# Supplementary Note: A Nanobody Interface on a RelE/ParE-Family Toxin

## The target and its helical face

The target is a bacterial toxin of the RelE/ParE family, from a type II toxin-antitoxin system, in which a partner antitoxin normally holds the toxin in check. The sequence used may be one domain of the protein.

Target sequence: MFSIEYYNEAVQRDILALPAPLLARYAGLTRRMTIDGPNLAEPHTKAFGDGLFELRLKATNGIARVFYCTLVGRRIVMLHGSVKKTQTTPVRHRRLAEIRMRNVKKC

The binder is a nanobody, numbered sequentially along the chain shown.

Starting nanobody: EVQLVESGGGLVQAGGSLGLSCSASGLFGSFPLMGWYRQAPGKQREFVARILLIVGTLYADTVKGRFTISRDNAKNTVYLQMNSLKPEDTAVYYCSSYNDDGTQYWGQGTLVTVSS

Computed backbone of the complex, before any changes:
């Protein structure tokens, strides 16, 4: 089984502060990830290579994105979450997630 | 149909402690997000704490450090341990959950009264 971790307390706080319908989707999909692994495939996840993934959350009142990565030992690390007003993801969110992925992989 | 049943409410002196529980029944294994809200007389219902099935908790700033949310997944039960209670914590406490389809469910509430 895979385990889920958060990059830091701020990332956990930001993700758990998602609107409750979106957070419920997050909780259900992360449960599936612990069993089936980090890549749930479209439409739920997008893989960028090098172990970087994006979890795609959709509920009645909104859209959210959560970036995460994989580490050796069946570990999933949540790197960055945000609520979206449009379908586009600003480049800065992916770049932040990539920086954080490099940081966790150094360890 | 999902049912949420709270228990543990009552009267307690300021500085005291009280434990609440909420049992969920219905859609077995479909409670990925559970939490507690409260409503004081004349106020809007406010968030207290939430807990994920898979690692994660969040607390309102007003209760952080004093309240602890936990769950027993085998019993589909969520708990709220309330320590260092203040008169401002007096409210009806509601258990809430979302199932996988985003439907929200509420319990009937349990009254907590903190006397000074």
């Amino acid at each position: 089984m895979f385990s889920i971790e958060y990059y830091n307390e701020a990332v956990q706080r930001d993700i758990l502060a998602l609107p409750a319908p979106l957070l419920a989707r997050y909780a259900g999909l992360t449960r599936r990830m612990t069993i089936d692994g980090p890549n749930l495939a479209e439409p739920h996840t997008k893989a960028f290579g090098d172990g970087l993934f994006e979890l795609r959350l959709k509920a009645t009142n909104g859209i959210a994105r959560v970036f995460y990565c994989t580490l050796v030992g069946r570990r999933i690390v949540m790197l960055h979450g945000s609520v979206k007003k449009t379908q586009t993801t600003p480049v800065r969110h992916r770049r932040l997630a990539e920086i954080r992925m490099r940081n966790v992989k150094k360890c | 149909e999902v049912q949420l049943v709270e228990s543990g409410g009552g009267l307690v002196q300021a500085g005291g402690s009280l434990g609440l529980s909420c049992s969920a029944s219905g859609l077995f294994g479909s409670f990925p997000l559970m939490g507690w809200y409260r409503q004081a007389p004349g106020k809007q219902r406010e968030f207290v704490a939430r807990i994920l099935l898979i690692v994660g908790t969040l607390y309102a700033d007003t209760v952080k450090g004093r309240f602890t949310i936990s769950r027993d997944n085998a019993k589909n039960t969520v708990y709220l341990q309330m320590n260092s209670l203040k008169p401002e914590d007096t409210a009806v406490y509601y258990c809430s959950s979302y199932n996988d389809d985003g439907t929200q469910y509420w319990g009937q509430g349990t009254l907590v009264t903190v006397s000074s």

The effects described here come from a structure prediction model, structures and outcomes alike; none was measured, and real binding may differ.

The site lies mostly on helical parts of the toxin. Its middle is nonpolar and built from small or medium side chains: L16, A17, A20, P21, L23, A24 and A27, with Y26 alongside. Polar and charged residues (Q12, R13, R25, R31) sit around it, and the strand residues I4 and Y6 lie at one edge.

In the starting model, three binder loops met this face. From CDR1, P32 touched A27, and L33 sat against L23 and A24. From CDR2, the R50 side chain hydrogen-bonded to the backbone of L16 and L18, while L52, L53, I54 and L58 covered nonpolar surface and R31. From CDR3, Y98 rested on A20, P21 and A24, and the backbone of D100 hydrogen-bonded to R25.

## CDR2 across the helices

The first design combined two substitutions, L52I in CDR2 and D100Y in CDR3. L52 had lain against the toxin's L16, L23 and Y26; D100 had held R25 through its backbone. Together the changes were predicted to be very harmful, and the starting design remained the incumbent. The model no longer placed the nanobody reliably, so there were no new contacts to interpret. Nothing here separates a subtle change of leucine shape from the replacement of a small acid by a large aromatic.

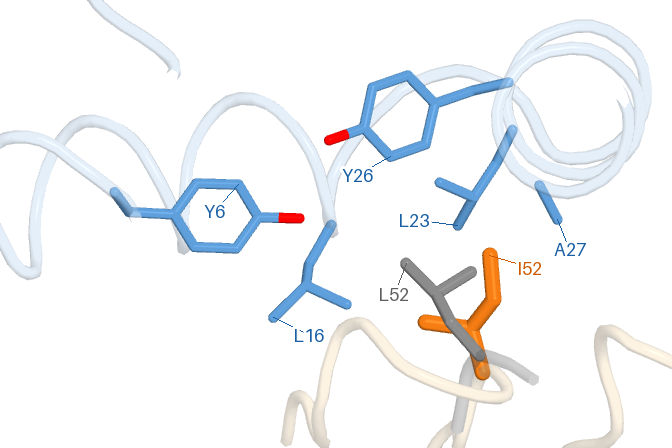
Close-up of L52I, with the old side chain in gray, the new one in orange and the target's Y6, L16, L23, Y26 and A27 in blue. Dashes in these pictures mark polar contacts in a single prediction; a bond that most other predictions lack is treated as absent in the text.

The next design carried L53I and G56L, both in CDR2. L53 had touched R31 of the toxin, and G56, lacking a side chain, had only grazed Q12 and L16. The pair was predicted to be helpful, and both substitutions were carried forward. I53 now reached A27 as well as R31, and L56 covered Y6 and L16, although R50 lost its contact with L23 and its bond to L16. Added nonpolar contact probably outweighed those losses, but the two substitutions cannot be credited separately.

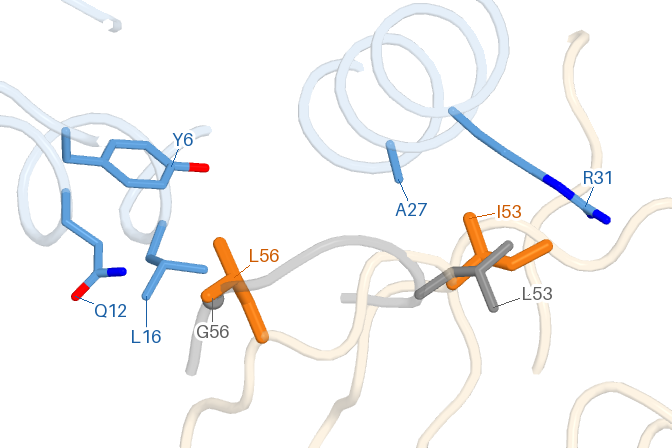
Close-up of G56L and L53I beside the target's Y6, Q12, L16, A27 and R31.

Two acids were then placed in CDR2 by R50E and I53E. In the incumbent, R50 had only slight contact with A20 and L23, while I53 rested on A27 and R31. Predicted binding was far weaker, and the incumbent stayed. Its confident placement on the toxin was lost. A likely reason is that acidic side chains suit this largely nonpolar surface poorly, though the pairing hides which one mattered more.

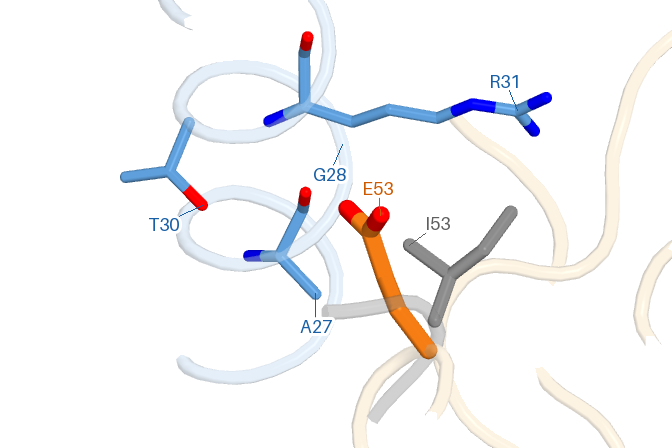
Close-up of I53E laid onto the earlier design's pose, near the target's A27, G28, T30 and R31.

## CDR3 beside P21, A24 and R25

A single substitution, G102V, came next. G102 had made no lasting contact with the toxin. The valine was expected to help, and it joined the incumbent. V102 settled against P21, A24 and R25, while in CDR2 L52 regained L16. Because this change stood alone, the gain can be assigned to it: a modest nonpolar side chain probably filled space that glycine had left open.

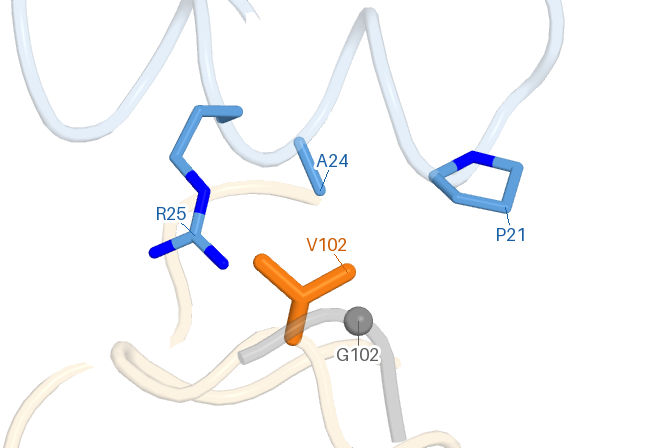
Close-up of G102V beside the target's P21, A24 and R25.

## The CDR2 ridge, positions 52 to 56

I53E returned, this time with L56I. I53 was still in contact with A27 and R31, and L56 with Y6 and L16. The design was predicted to be much worse than the incumbent, which was kept. I56 held its predecessor's contacts and added Q12, but E53 only brushed A27 and R31, and the neighboring I54 lost T30 and R31. The weakened contacts around position 53 make the glutamate the likelier problem. Its negative charge evidently found no useful partnership with R31 in the model.

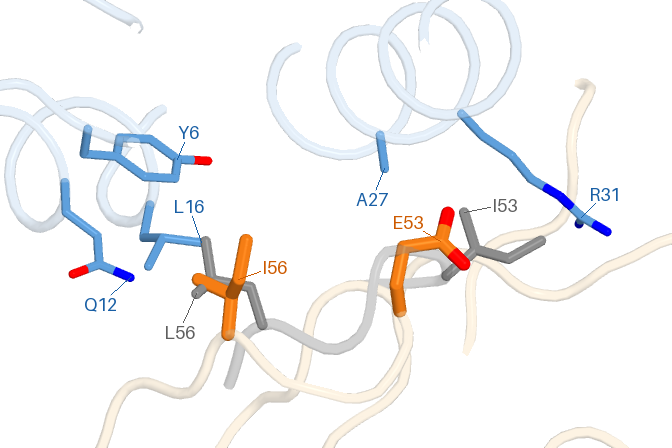
Close-up of L56I and I53E beside the target's Y6, Q12, L16, A27 and R31.

L52I was also tried again, now with V55G. L52 lay against L16, L23, Y26 and A27, whereas V55 had no lasting contact. Predicted binding was stronger, and both substitutions entered the incumbent. I52 kept every contact of the leucine, and G55 still touched nothing. The visible difference was at R50, whose side chain regained its hydrogen bonds to the backbone of L16 and L18 and its contact with L23. Glycine's flexibility may have let the loop settle, but the pair leaves that unproven. In this background, at least, isoleucine at 52 was compatible with a good interface.

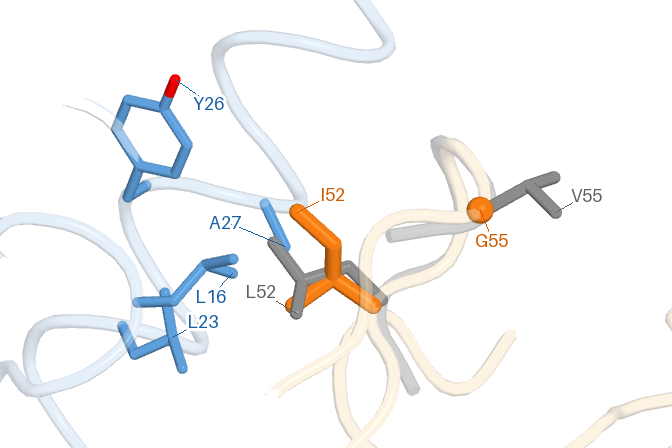
Close-up of L52I and V55G near the target's L16, L23, Y26 and A27.

## CDR3 and CDR2 side by side

In CDR3, Y98M was paired with D101E. Y98 covered A20, P21 and A24, and D101 made slight contact with R25. The design was predicted to be harmless, about level with the incumbent, which was retained. M98 touched the same three residues, E101 stayed as loosely placed as the aspartate, and the D100 backbone regained its hydrogen bond to R25. Methionine is also large and uncharged, which probably explains why it could stand in for tyrosine.

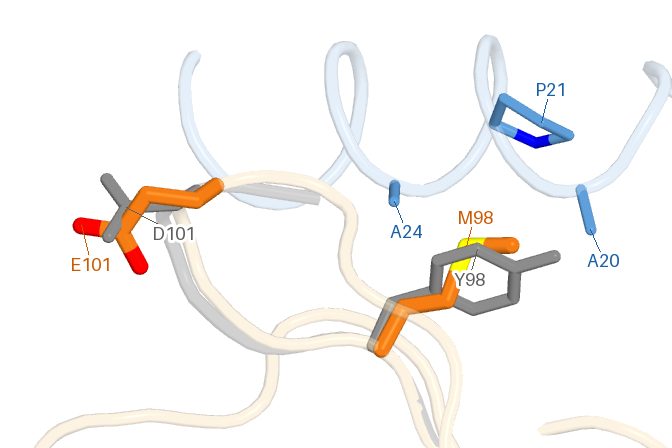
Close-up of Y98M and D101E near the target's A20, P21 and A24.

Aromatic residues were then introduced at two places, by I53Y and D101W. I53 had bridged A27 and R31, and D101 had only skimmed R25. This pair was expected to hurt, and the incumbent was unchanged. Y53 kept R31 but gave up A27, W101 found no lasting contact, and I54 lost R31. The bulkier, more polar tyrosine may have fitted less closely beside the small A27, although the tryptophan could also have contributed.

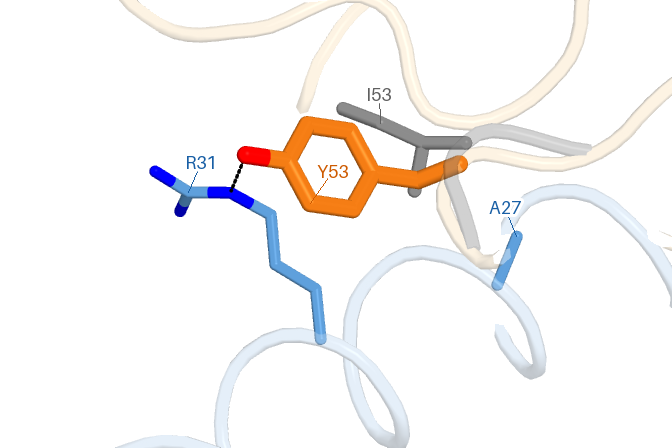
Close-up of I53Y beside the target's A27 and R31.

The next design exchanged aliphatic residues for one another: I52L, which reversed an accepted change, and I54V. I52 lay on L16, L23, Y26 and A27, and I54 on R31. Predicted binding was weaker, so the isoleucines stayed. L52 preserved all its contacts, but the shorter V54 no longer reached R31, and I53 lost A27. The smaller side chain at 54 offers a plausible reason, without clearing leucine at 52.

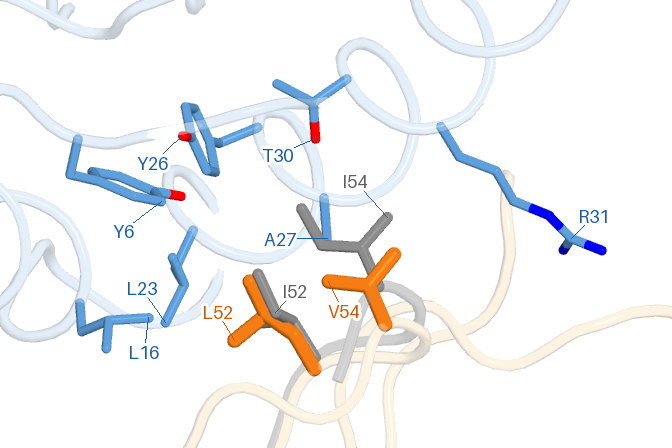
Close-up of I52L and I54V near the target's Y6, L16, L23, Y26, A27, T30 and R31.

Y98R tested a positive charge, by itself, where Y98 met A20, P21 and A24. It was predicted to be severely harmful and was not adopted. R98 still touched the same three residues, yet nearby V102 lost P21 and A24, and D101 picked up a contact with A59. Contact alone was therefore not enough; a charged group is probably poorly suited to this nonpolar patch.

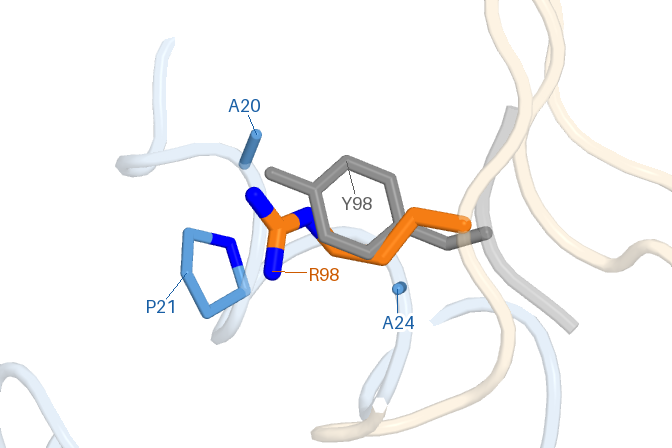
Close-up of Y98R against the target's A20, P21 and A24.

## L33 and the neighboring CDR2 loop

L33F was a single substitution in CDR1. L33 had been in contact with A20, L23 and A24 at the middle of the site. Phenylalanine was predicted to be very harmful, and leucine was kept. The model lost its reliable placement of the nanobody, so no replacement contacts can be described. The larger, rigid aromatic ring may simply not fit where leucine does.

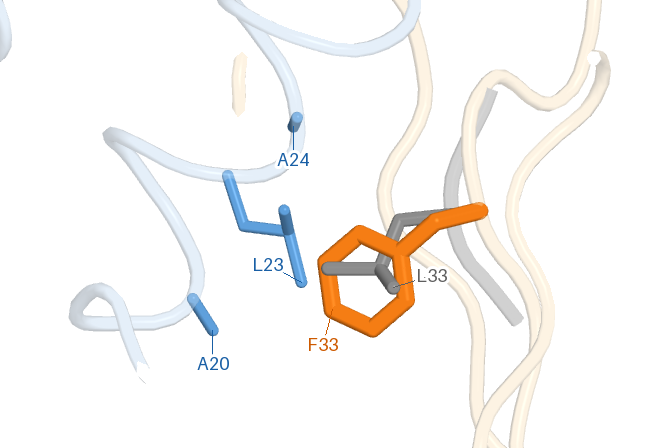
Close-up of L33F beside the target's A20, L23 and A24.

Back in CDR2, I52L was combined with I53F. I52 covered L16, L23, Y26 and A27, and I53 touched A27 and R31. The design was expected to bind less well than the incumbent, which held its place. L52 lost L16, F53 lost A27, and R50 lost its hydrogen bonds to L16 and L18. New contacts from S30 and D100 to R31 and R25 did not make up the difference. An aromatic ring may be too bulky beside A27, but the contribution of leucine at 52 remains mixed with it.

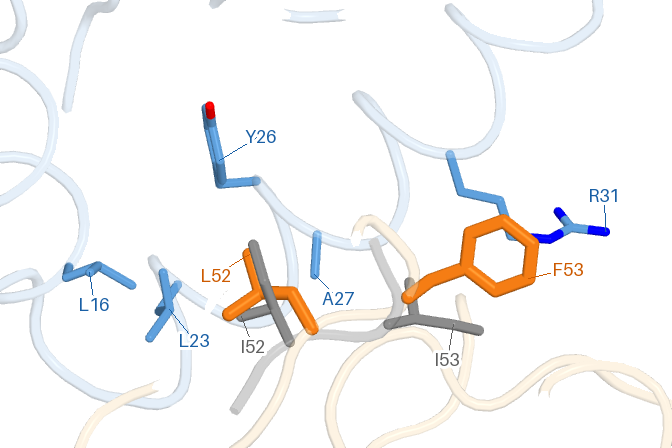
Close-up of I52L and I53F beside the target's L16, L23, Y26, A27 and R31.

L56G then removed a side chain that lay against Y6, Q12 and L16. Alone, it was predicted to be harmless, with little change in binding; the incumbent kept its leucine. G56 merely grazed Q12 and L16, while I54 gained I4. The contact made by L56 thus appeared dispensable in this background, perhaps because it lies toward the edge of the site.

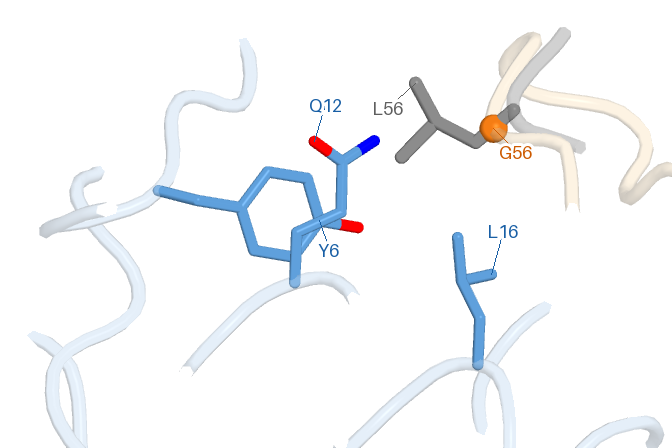
Close-up of L56G near the target's Y6, Q12 and L16.

## R50 and Y98 around A20 and L23

R50H and Y98W were tested together. The R50 side chain hydrogen-bonded to the backbone of L16 and L18 and lay on L23; Y98 covered A20, P21 and A24. The result was predicted to be neutral, and neither substitution was adopted. H50 made only weak contact with A20 and L23, and W98 kept A20 and A24 but not P21. The contacts do not explain why these losses cost so little.

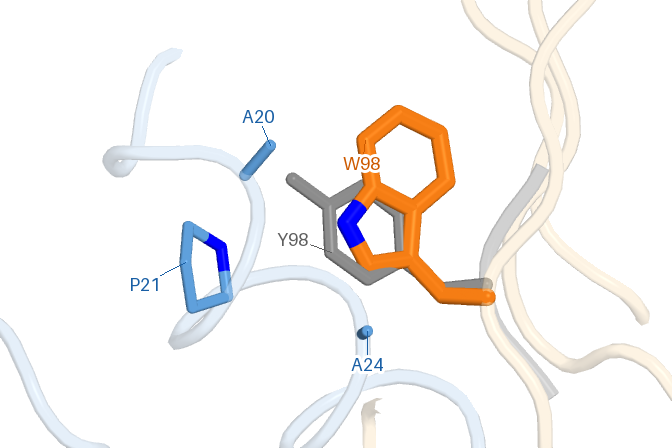
Close-up of Y98W beside the target's A20, P21 and A24.

## Position 33 with its CDR2 neighbors

L33F appeared again, with I54Y. L33 held A20, L23 and A24, and I54 met R31. The pair was predicted to be far worse than the incumbent, which was retained, and the model again lost a dependable placement. Since phenylalanine at 33 had the same effect alone, this design says little about tyrosine at 54.

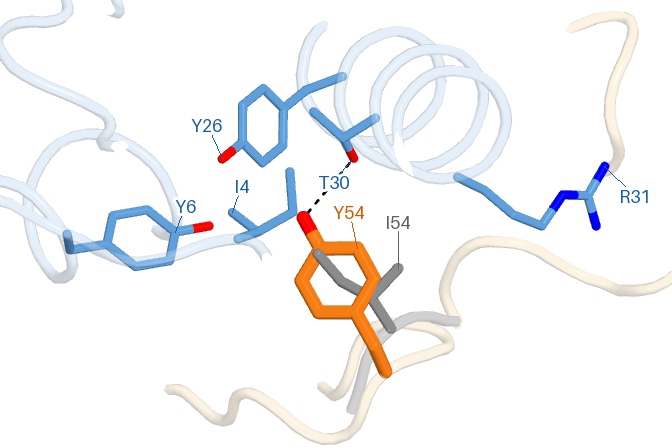
Close-up of I54Y near the target's I4, Y6, Y26, T30 and R31.

An even larger ring followed in L33W, alongside I53M. The original residues had the contacts already described, L33 with A20, L23 and A24, and I53 with A27 and R31. Predicted binding was much weaker, so both were kept. Once more no trustworthy arrangement remained to inspect. Tryptophan's size is the likelier cause, given the result for L33F, but methionine at 53 was not tested apart from it.

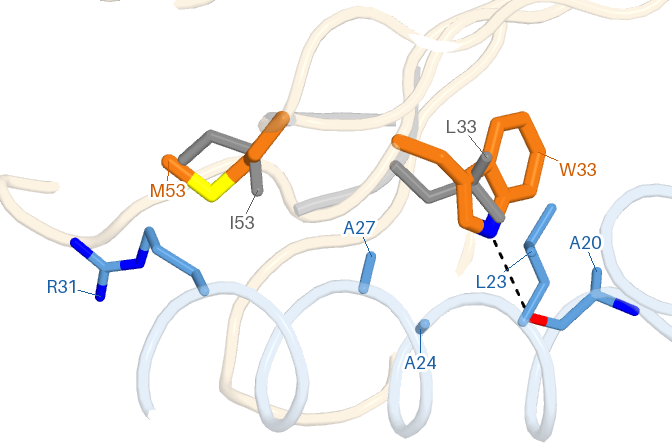
Close-up of L33W and I53M near the target's A20, L23, A24, A27 and R31.

The third aromatic residue, L33Y, was joined by L58F. L58 had rested on L16 and A17, beside the surface covered by L33. This too was expected to hurt badly, and the incumbent survived. Here, however, the nanobody stayed in place: Y33 and F58 kept their predecessors' contacts, and the only loss was between V102 and A24. The contact lists do not account for so large a drop; added bulk at either position may have strained the fit.

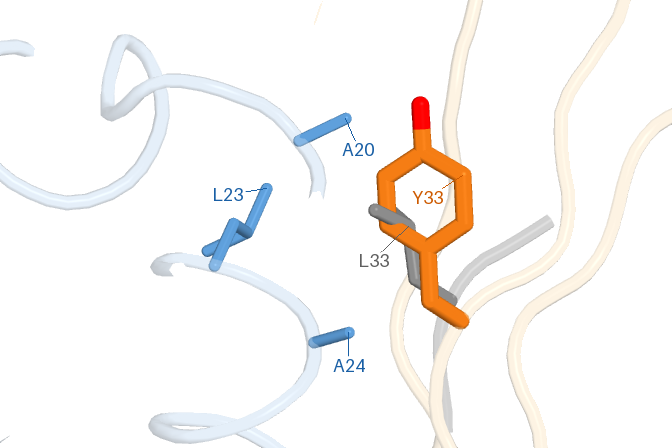
Close-up of L33Y beside the target's A20, L23 and A24.

## R50 and V102 at the two sides

R50L, made alone, replaced the side chain that bonded to the backbone of L16 and L18 and also touched L23. It was predicted to be harmless, leaving binding about level, and the arginine remained. L50 kept L23 but could not form the hydrogen bonds, while I52 lost L16 and L58 lost A17. Leucine's nonpolar character, suited to L23, may have offset the missing bonds.

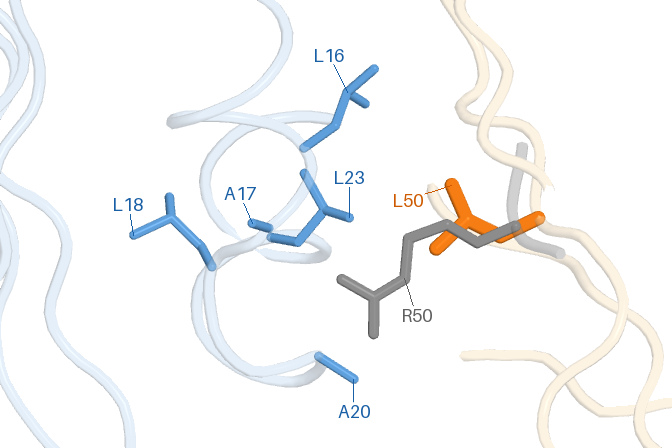
Close-up of R50L near the target's L16, A17, L18, A20 and L23.

R50Y was combined with V102F. R50 had the contacts just described, and V102 touched P21, A24 and R25. The design was predicted to be worse, and the incumbent again stayed. Y50 met A20 instead of L23, F102 lost P21, and I52 and L58 lost L16, with L58 losing A17 as well. Two larger aromatic side chains may have disturbed the surrounding fit, but their effects cannot be separated.

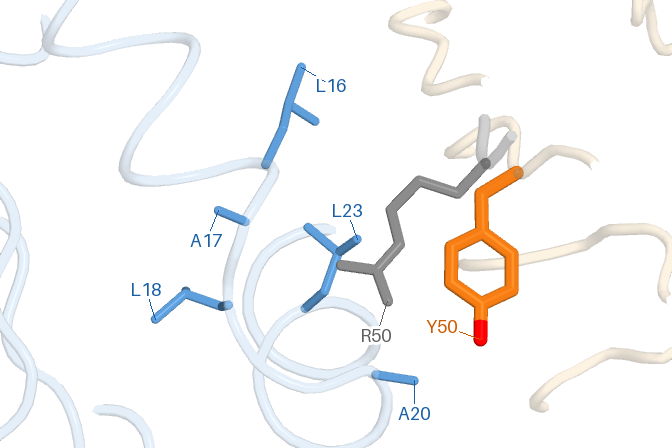
Close-up of R50Y near the target's L16, A17, L18, A20 and L23.

## The resulting interface

The best design overall was the incumbent carrying L52I, L53I, V55G, G56L and G102V, predicted to bind far better than the start.

Final nanobody: EVQLVESGGGLVQAGGSLGLSCSASGLFGSFPLMGWYRQAPGKQREFVARIIIIGLTLYADTVKGRFTISRDNAKNTVYLQMNSLKPEDTAVYYCSSYNDDVTQYWGQGTLVTVSS

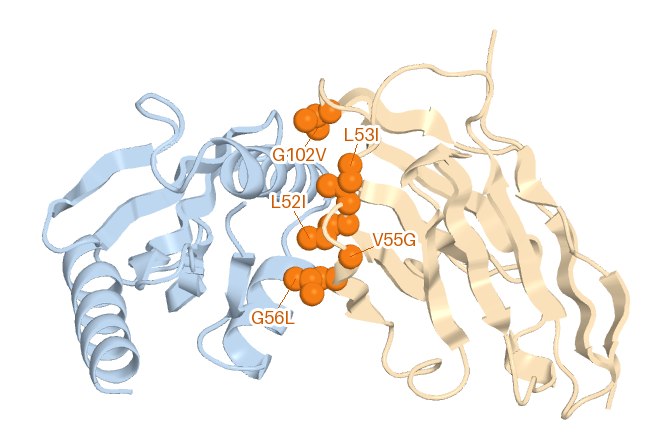
The whole final complex, with the target in pale blue, the binder in pale orange and the side chains that differ from the start as orange spheres.

## What this target wants from a binder

The predictions favor a closely fitted, mostly nonpolar surface against the toxin's helices. Binder position 33 is the most demanding: leucine suits A20, L23 and A24, phenylalanine alone was very harmful, and the designs with tryptophan or tyrosine also fared badly. Position 98 needs a large, uncharged side chain over A20, P21 and A24. Tyrosine served well, and methionine and tryptophan were tolerated in pairs, but arginine was not.

At 102, valine improved on glycine by covering P21, A24 and R25; phenylalanine gave no sign of doing better. At 52 and 53, isoleucine is the favored choice, against L16, L23, Y26 and A27 and against A27 and R31 respectively. Glutamate at 53 appeared in two very poor designs, and tyrosine and phenylalanine in weaker ones, always with a second change. Isoleucine at 54 and leucine at 58 are best kept, though their alternatives were never tested alone.

Other positions allow more freedom. Arginine at 50 can bond to the backbone of L16 and L18, yet leucine did about as well, so those bonds look useful rather than essential. Leucine at 56 could be returned to glycine at little predicted cost. The main things to avoid are charge placed on the nonpolar patch and aromatic bulk at position 33.